Side-chain swaps in an antibody Fv directed at Immunity protein 50

The target is Immunity protein 50 from Cytophagaceae, possibly a single domain of it. Its site is a largely helical stretch and the adjoining loops.

Target sequence: MNFDDYYWHDSTLKSINIDRSNPGHNDSIVLEIEWYGTGISKLIFQDVYKAKFDLNFGIIAQESILDAYSTKEDEELYLLATKWTGVFPVHELTCYVINTNSTVGQLKICAKGFTIDDKN

Starting Fv: VH: QVQLVESGGGLVKPGGSLRLSCAASGFTISNDPMSWVRQAPGKGLEWVGRIRNKAVNYTTDYAAPVKGRFTFSRDDSKNTLYLQMSSLKTEDTALYYCTTLDAENDDIDAVKSYWGQGTLVTVSS VL: DIQMTQSPSSLSASVGDRVTITCRASQSIIFILNWYQQKPGKAPKFLIYAASRLEGGVPSRFRGSGSGTDFTLTISSLQPEDFATYYCQQHNVLPITFGQGTKVEIK

Predicted structure:
């Protein structure tokens, strides 16, 4: 299932977990998503090379998702290629973008891929 | 005003050696990978190789035709690149540019590229 | 290595003409493609990056497009200062490679 095929609108971002205890060896980001009308999943982004989070705090609301998509043509991938081609595999990366609704924020994750850990 | 100035080119016999320099002013090279690009007379552009910044231990990448014969170095305190050439061949005859290709990439809306005017290397018997 | 093939190798055009130059990569470079302009006796000048973004100060008559393997540089109304050789360049993978060039000459 492709990242774009999930039903993102009005789902809820429950948590963001980033473990920096072993950089370069364990470069993952875990998102906990409560899907609209169904259950909760953990999205595990693997081999993360860049992340940019524009998060707004202090708003008393569920962190609803406006939309999300994946792309290989994000500007961050061009900038990474300019600096790092030959050092790490920039051409294998995908940029995953999640726009939040209630807080009007954005998560951008450049990684080799993601997996989902849920109860089918 | 950004400027890159190459020097050290000249006439050399096959098997000889030359050392090229590239002095930068108007920007600091220490944060950027730097490339050498050559252009044989009447021909197109050919990437020769690249030397990276300090963060990745100044690692180098060489195009296949020059690997083992050319050595890049840099002195960031002097804002200067060096290209040591050895075992020169007639096919190395070219104008040699130092260039950032697309430096200062902290903002996609502000990508720049700086090139020197080149220094001519002629390898002839 | 990624081979970059430009078409045509040369062309003759008049001031005011629309000029189209193509660049084909031997395998996908996604959008990691730059265009340069070079006039005789001068260093290459940076025109376009990320396939379609104009470097600051480049006239709007220049346009880049494409992704994957097929890319195009278009000059919508050729001006006297546009007679030059144009090169595409990829850095999606090493080695960094250039196209062979397209010479745009006055008719």
């Amino acid at each position: 299932m492709n990242f774009d095929d999930y039903y993102w609108h009005d789902s809820t971002l429950k948590s963001i977990n980033i473990d920096r205890s072993n950089p370069g060896h364990n470069d993952s980001i875990v998102l906990e998503i409560e899907w609209y009308g169904t259950g909760i999943s953990k999205l595990i982004f693997q081999d993360v090379y860049k992340a940019k989070f524009d998060l707004n705090f202090g708003i008393i609301a569920q962190e609803s998702i406006l939309d999300a998509y994946s792309t290989k043509e994000d500007e961050e991938l061009y900038l990474l290629a300019t600096k790092w081609t030959g050092v790490f595999p920039v051409h294998e990366l995908t940029c995953y973008v999640i726009n939040t609704n209630s807080t009007v924020g954005q998560l951008k994750i450049c990684a080799k891929g993601f997996t989902i850990d849920d109860k089918n | 005003q950004v400027q890159l100035v190459e020097s050290g080119g000249g006439l050399v016999k096959p098997g000889g050696s030359l050392r090229l320099s590239c002095a930068a002013s108007g920007f600091t090279i220490s944060n950027d990978p730097m490339s050498w690009v050559r252009q044989a007379p009447g021909k197109g552009l050919e990437w020769v190789g690249r030397i990276r910044n300090k963060a990745v231990n100044y690692t180098t990448d060489y195009a296949a035709p020059v690997k083992g014969r050319f050595t890049f170095s840099r002195d960031d305190s002097k804002n200067t690149l060096y290209l040591q050439m050895s075992s020169l061949k007639t096919e190395d005859t070219a104008l040699y540019y130092c260039t950032t290709l697309d430096a200062e990439n902290d903002d996609i809306d502000a990508v720049k590229s700086y090139w020197g005017q080149g220094t001519l290397v002629t390898v002839s018997s | 290595d990624i081979q970059m093939t430009q078409s045509p190798s040369s062309l003759s055009a008049s001031v005011g003409d629309r000029v189209t130059i193509t660049c084909r990569a031997s395998q996908s470079i996604i959008f990691i493609l730059n265009w340069y302009q070079q006039k005789p006796g001068k260093a290459p000048k940076f025109l376009i990056y990320a396939a379609s973004r104009l470097e600051g100060g480049v006239p709007s008559r220049f346009r880049g497009s494409g992704s994957g393997t097929d890319f195009t540089l278009t000059i919508s109304s050729l001006q006297p200062e546009d007679f030059a050789t144009y090169y595409c360049q990829q850095h999606n993978v090493l080695p960094i490679t250039f196209g062979q060039g397209t010479k745009v000459e006055i008719k």

Numbering is sequential along each chain, not by an antibody convention. All structures and binding outcomes here are computed, and none is measured. Each mutant is made from, and compared with, the best design so far, called the template.

Light-chain Phe31Asp is predicted to underperform the template by a wide margin. The phenylalanine, in CDR-L1, lies against target Glu73, Asp74 and Tyr78, whereas the mutant cannot be placed reliably on the target. The swap removes a broad ring and brings negative charge to an acidic patch, and either could be responsible.

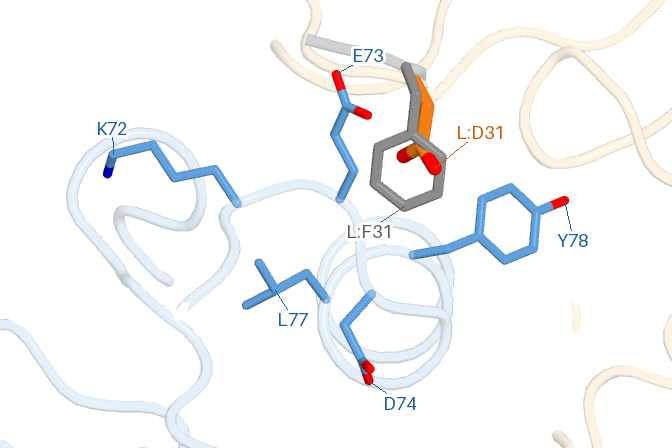
Light-chain Phe31Asp beside target Glu73, Asp74 and Tyr78, with the old side chain gray, the new one orange and target residues blue. The close-ups each come from a single predicted structure, whose polar contacts are dashed; the description keeps to bonds found in a majority of the models.

After light-chain Ala50Thr, the Fv is expected to hold the target far more loosely. The CDR-L2 alanine rests on target Tyr78, and with threonine no dependable bound arrangement emerges. There may be no room for a branched, polar side chain against this ring.

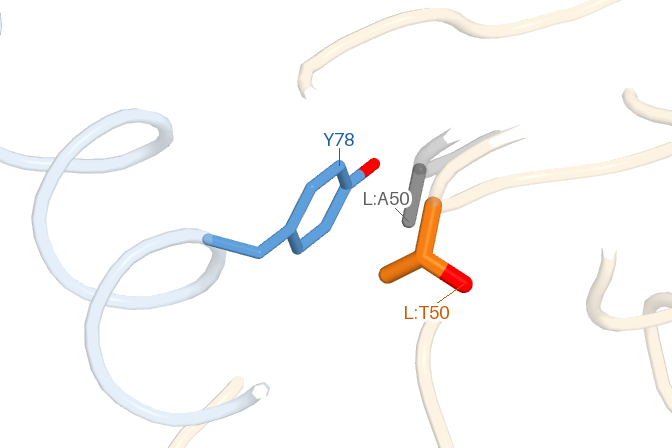
Light-chain Ala50Thr beside target Tyr78.

Heavy-chain Asp102Phe has a positive computed effect on binding and becomes the template. The CDR-H3 aspartate hydrogen-bonds to target Tyr78 and packs against Thr82, which the phenylalanine only grazes. However, heavy-chain Leu101 now packs against target Thr82, and heavy-chain Asp106 gains a salt bridge to target Lys50. The benefit may therefore come from a resettled loop or from removing a partly buried charge.

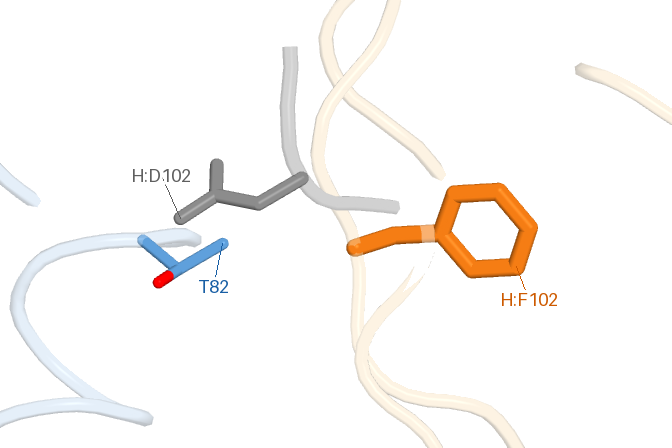
Heavy-chain Asp102Phe near target Thr82, with the old binder laid onto the new pose.

The light-chain Arg53His mutant shows essentially unchanged predicted binding. The CDR-L2 arginine forms a salt bridge with target Glu75, while histidine makes no lasting contact. The ion pair apparently adds little, as is common where water competes for the charges. The template keeps arginine.

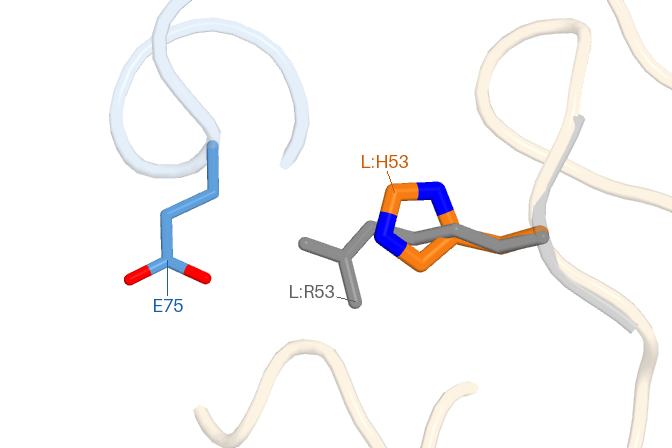
Light-chain Arg53His near target Glu75.

Light-chain Ile32Leu is predicted to fall short of the template. Both isomers pack against target Tyr78 and Ala81 from CDR-L1, but the mutant lacks the salt bridge from heavy-chain Asp106 to target Lys50. The local contacts do not explain the decline, although isoleucine's branching may fit this surface better.

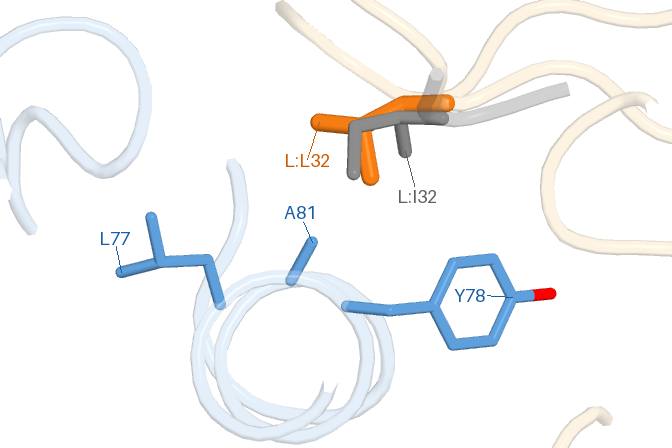
Light-chain Ile32Leu beside target Leu77, Tyr78 and Ala81.

With heavy-chain Pro33Trp/light-chain Ala50Ser, the modelled hold on the target is much weaker. The CDR-H1 proline brushes target Thr82 and Lys83, the alanine sits on target Tyr78, and the double mutant yields no trustworthy complex. Tryptophan may crowd the helix, or serine may repeat threonine's difficulty beside the ring. The two effects cannot be separated.

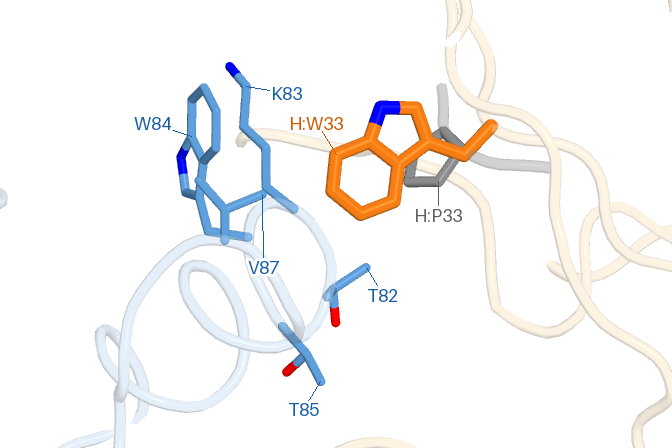
Heavy-chain Pro33Trp near target Thr82, Lys83 and Trp84.

Heavy-chain Val111Ile is neutral for computed binding and is not retained. Both residues pack against target Tyr78 from CDR-H3, so this side of the ring seems to accept an extra methyl group without rewarding it.

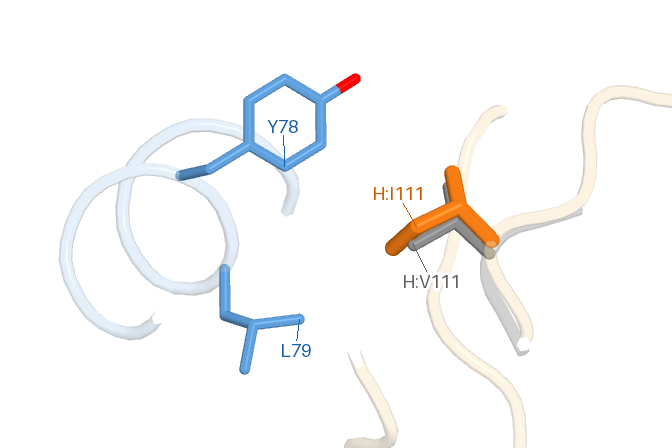
Heavy-chain Val111Ile beside target Tyr78 and Leu79.

The light-chain Leu94Tyr mutant shows about the same predicted binding as the template. Tyrosine preserves the CDR-L3 packing against target Thr85 and Gly86 and adds a hydrogen bond to the Thr85 backbone. Heavy-chain Arg52 also comes to rest on target Gly86. The new bond may merely replace one with water, and leucine stays.

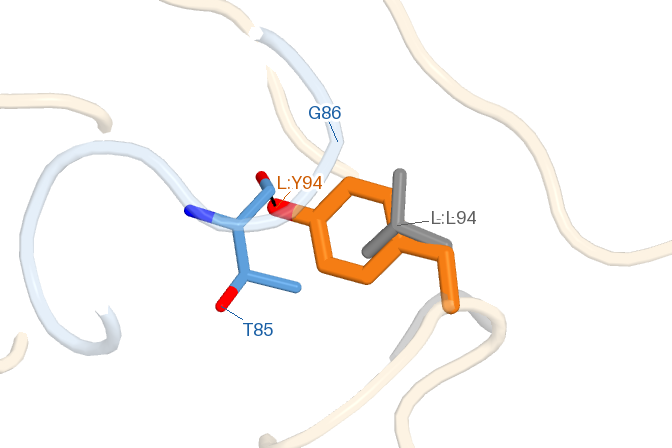
Light-chain Leu94Tyr beside target Thr85 and Gly86.

Light-chain Val93Thr is predicted to match the template and is set aside. The CDR-L3 valine packs against target His91, whereas the similarly shaped, more polar threonine only skims it and Thr85. This nonpolar contact appears dispensable.

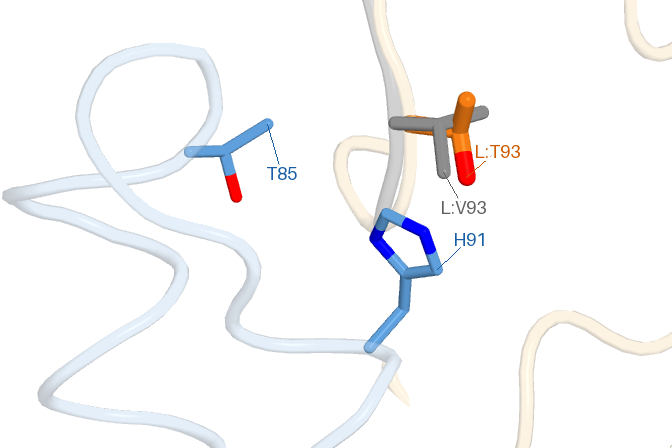
Light-chain Val93Thr near target Thr85 and His91.

After heavy-chain Leu101Ser/light-chain Phe31Asn, the Fv is expected to bind far less tightly. Serine retains little of the leucine's packing against target Thr82. Asparagine stays against target Glu73 and hydrogen-bonds to its backbone, but loses the phenylalanine's contact with Tyr78. Light-chain Ile30 gains packing on target Glu73. Neither swap is isolated, but both mutants lacking light-chain Phe31 fare badly, consistent with a need for its ring.

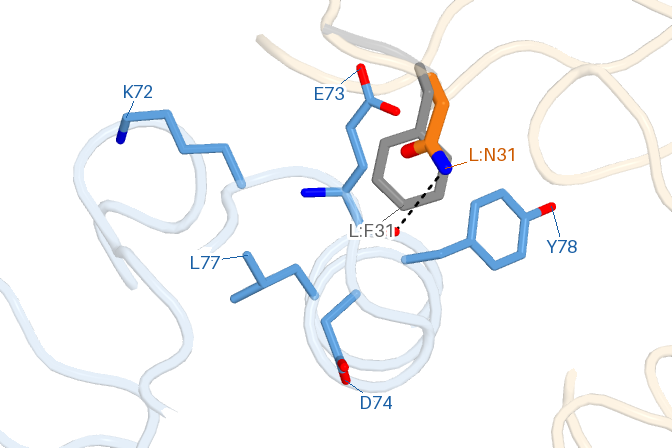
Light-chain Phe31Asn beside target Glu73, Asp74 and Tyr78.

Heavy-chain Asn31Val has no clear effect on computed binding. The CDR-H1 asparagine is only marginally in touch with target Lys83, and valine makes no stable contact, so there is probably little to lose. The template is unchanged.

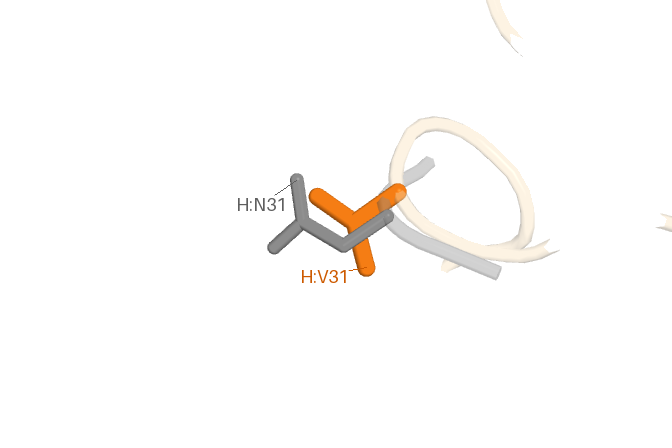
Heavy-chain Asn31Val, with no target residue close enough to be drawn.

The heavy-chain Asn31Asp/light-chain Ile30His mutant shows better predicted binding, and both swaps are carried forward. Aspartate grazes target Lys83 as asparagine does, and histidine takes over the CDR-L1 isoleucine's packing against target Lys72. An acid near a lysine, or a polar ring beside a charged loop, could help. The contacts themselves explain nothing here, and neither swap can be credited alone.

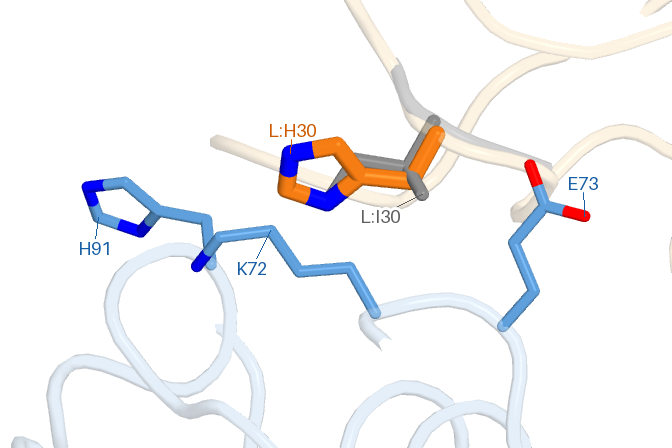
Light-chain Ile30His near target Lys72, Glu73 and His91.

Heavy-chain Arg52His is predicted to outperform the template and replaces it. The CDR-H2 arginine hydrogen-bonds to the backbone of target Lys83 and Thr85 and packs against Val87. Histidine gives up the Thr85 bond, keeps the other two contacts and adds packing against Lys83 and Trp84. Target Lys83 also gains a backbone hydrogen bond with heavy-chain Asp31 and packing from heavy-chain Pro33. A compact, mostly neutral ring plausibly lets the heavy chain sit closer to this lysine, even though heavy-chain Asp106 now approaches the like-charged target Glu76.

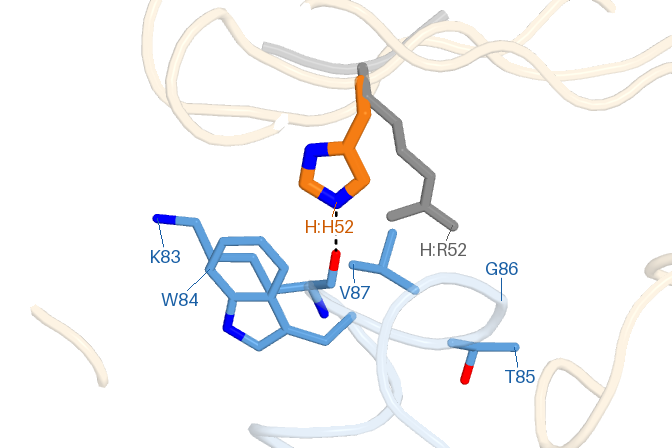
Heavy-chain Arg52His beside target Lys83, Trp84, Thr85 and Val87.

With light-chain Ile32Tyr, the modelled hold on the target loosens. Tyrosine keeps the contacts with target Tyr78 and Ala81 and reaches Leu77, while light-chain His91 trades its hydrogen bond to target Thr82 for one to Tyr78. The larger ring may disturb its neighbors. Since leucine also does worse, this position seems to depend on shape more than bulk.

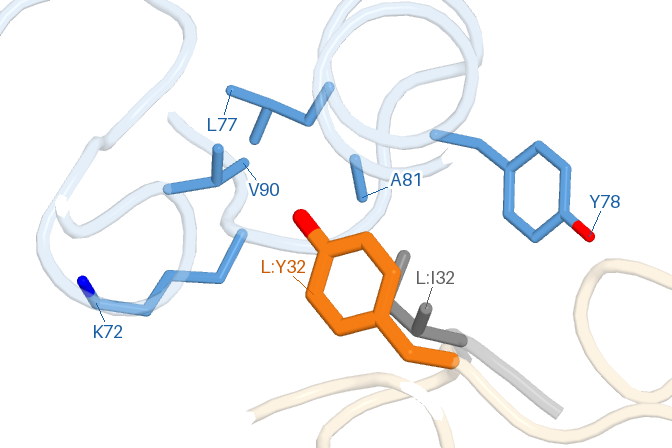
Light-chain Ile32Tyr beside target Leu77, Tyr78 and Ala81.

Heavy-chain Asp106Glu leaves computed binding about level and is not kept. The aspartate pairs with target Lys50 but lies near Glu76. The longer glutamate does neither, and only brushes target Leu79 and Lys83. The lost attraction and relieved repulsion may cancel, or both may be minor.

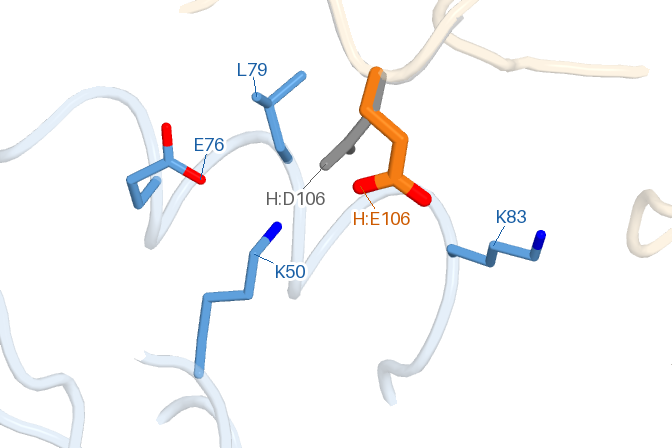
Heavy-chain Asp106Glu near target Lys50, Glu76, Leu79 and Lys83.

The heavy-chain Asn53Asp/light-chain Asn92Gly mutant shows little change in predicted binding, so the template stands. In CDR-H2, aspartate turns a glancing contact with target Lys83 and Trp84 into a salt bridge with Lys83. In CDR-L3, glycine gives up the asparagine's packing against target His91 and only skims it and Thr85, while light-chain His30 moves onto target His91. These changes may offset each other or may each be small.

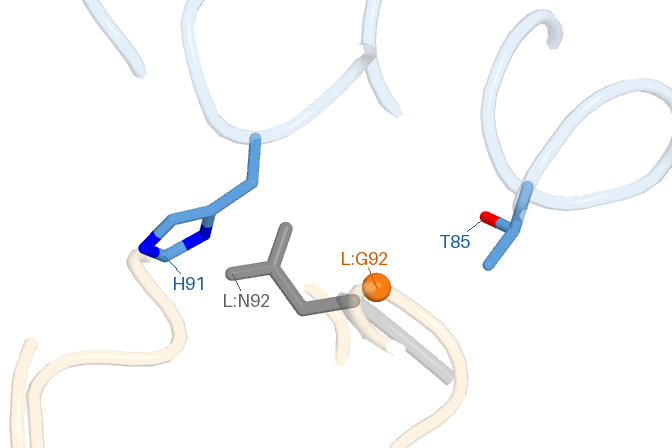
Light-chain Asn92Gly near target Thr85 and His91.

The best design overall carries heavy-chain Asn31Asp/Arg52His/Asp102Phe and light-chain Ile30His. It is predicted to bind far better than the starting Fv, with a confidently modelled interface.

Final Fv: VH: QVQLVESGGGLVKPGGSLRLSCAASGFTISDDPMSWVRQAPGKGLEWVGRIHNKAVNYTTDYAAPVKGRFTFSRDDSKNTLYLQMSSLKTEDTALYYCTTLFAENDDIDAVKSYWGQGTLVTVSS VL: DIQMTQSPSSLSASVGDRVTITCRASQSIHFILNWYQQKPGKAPKFLIYAASRLEGGVPSRFRGSGSGTDFTLTISSLQPEDFATYYCQQHNVLPITFGQGTKVEIK

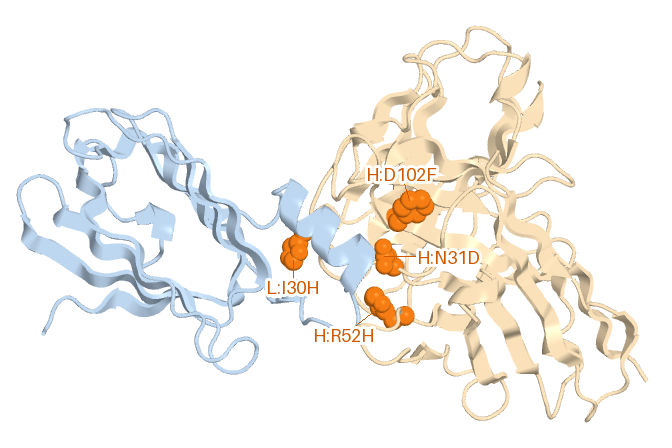
The final complex, with the target pale blue, the Fv pale orange and the side chains that differ from the start as orange spheres.

The predictions favor a close, largely nonpolar fit around target Tyr78. On the light chain, this means an aromatic ring at position 31, isoleucine at 32 and a small alanine at 50, with Asn34, Tyr49 and His91 as untested supporting contacts. Heavy-chain Ile108 and a branched aliphatic residue at 111 complete the enclosure. Near target Thr82, the favored heavy chain has Leu101 and phenylalanine rather than aspartate at 102. Along target Lys83 to Val87, it has a compact histidine at 52, next to Pro33. Heavy-chain Asp31 and light-chain His30, each beside a target lysine, are supported only as a pair.

The predictions argue against a small polar or acidic residue at light-chain 31, leucine or tyrosine at 32, and threonine at 50. Mutants containing heavy-chain Pro33Trp, heavy-chain Leu101Ser or light-chain Ala50Ser also warrant caution, although none of these swaps is tested alone. Light-chain 53, 93 and 94 and heavy-chain 106 tolerate the swaps tried, and an extra salt bridge or hydrogen bond does not by itself ensure better predicted binding.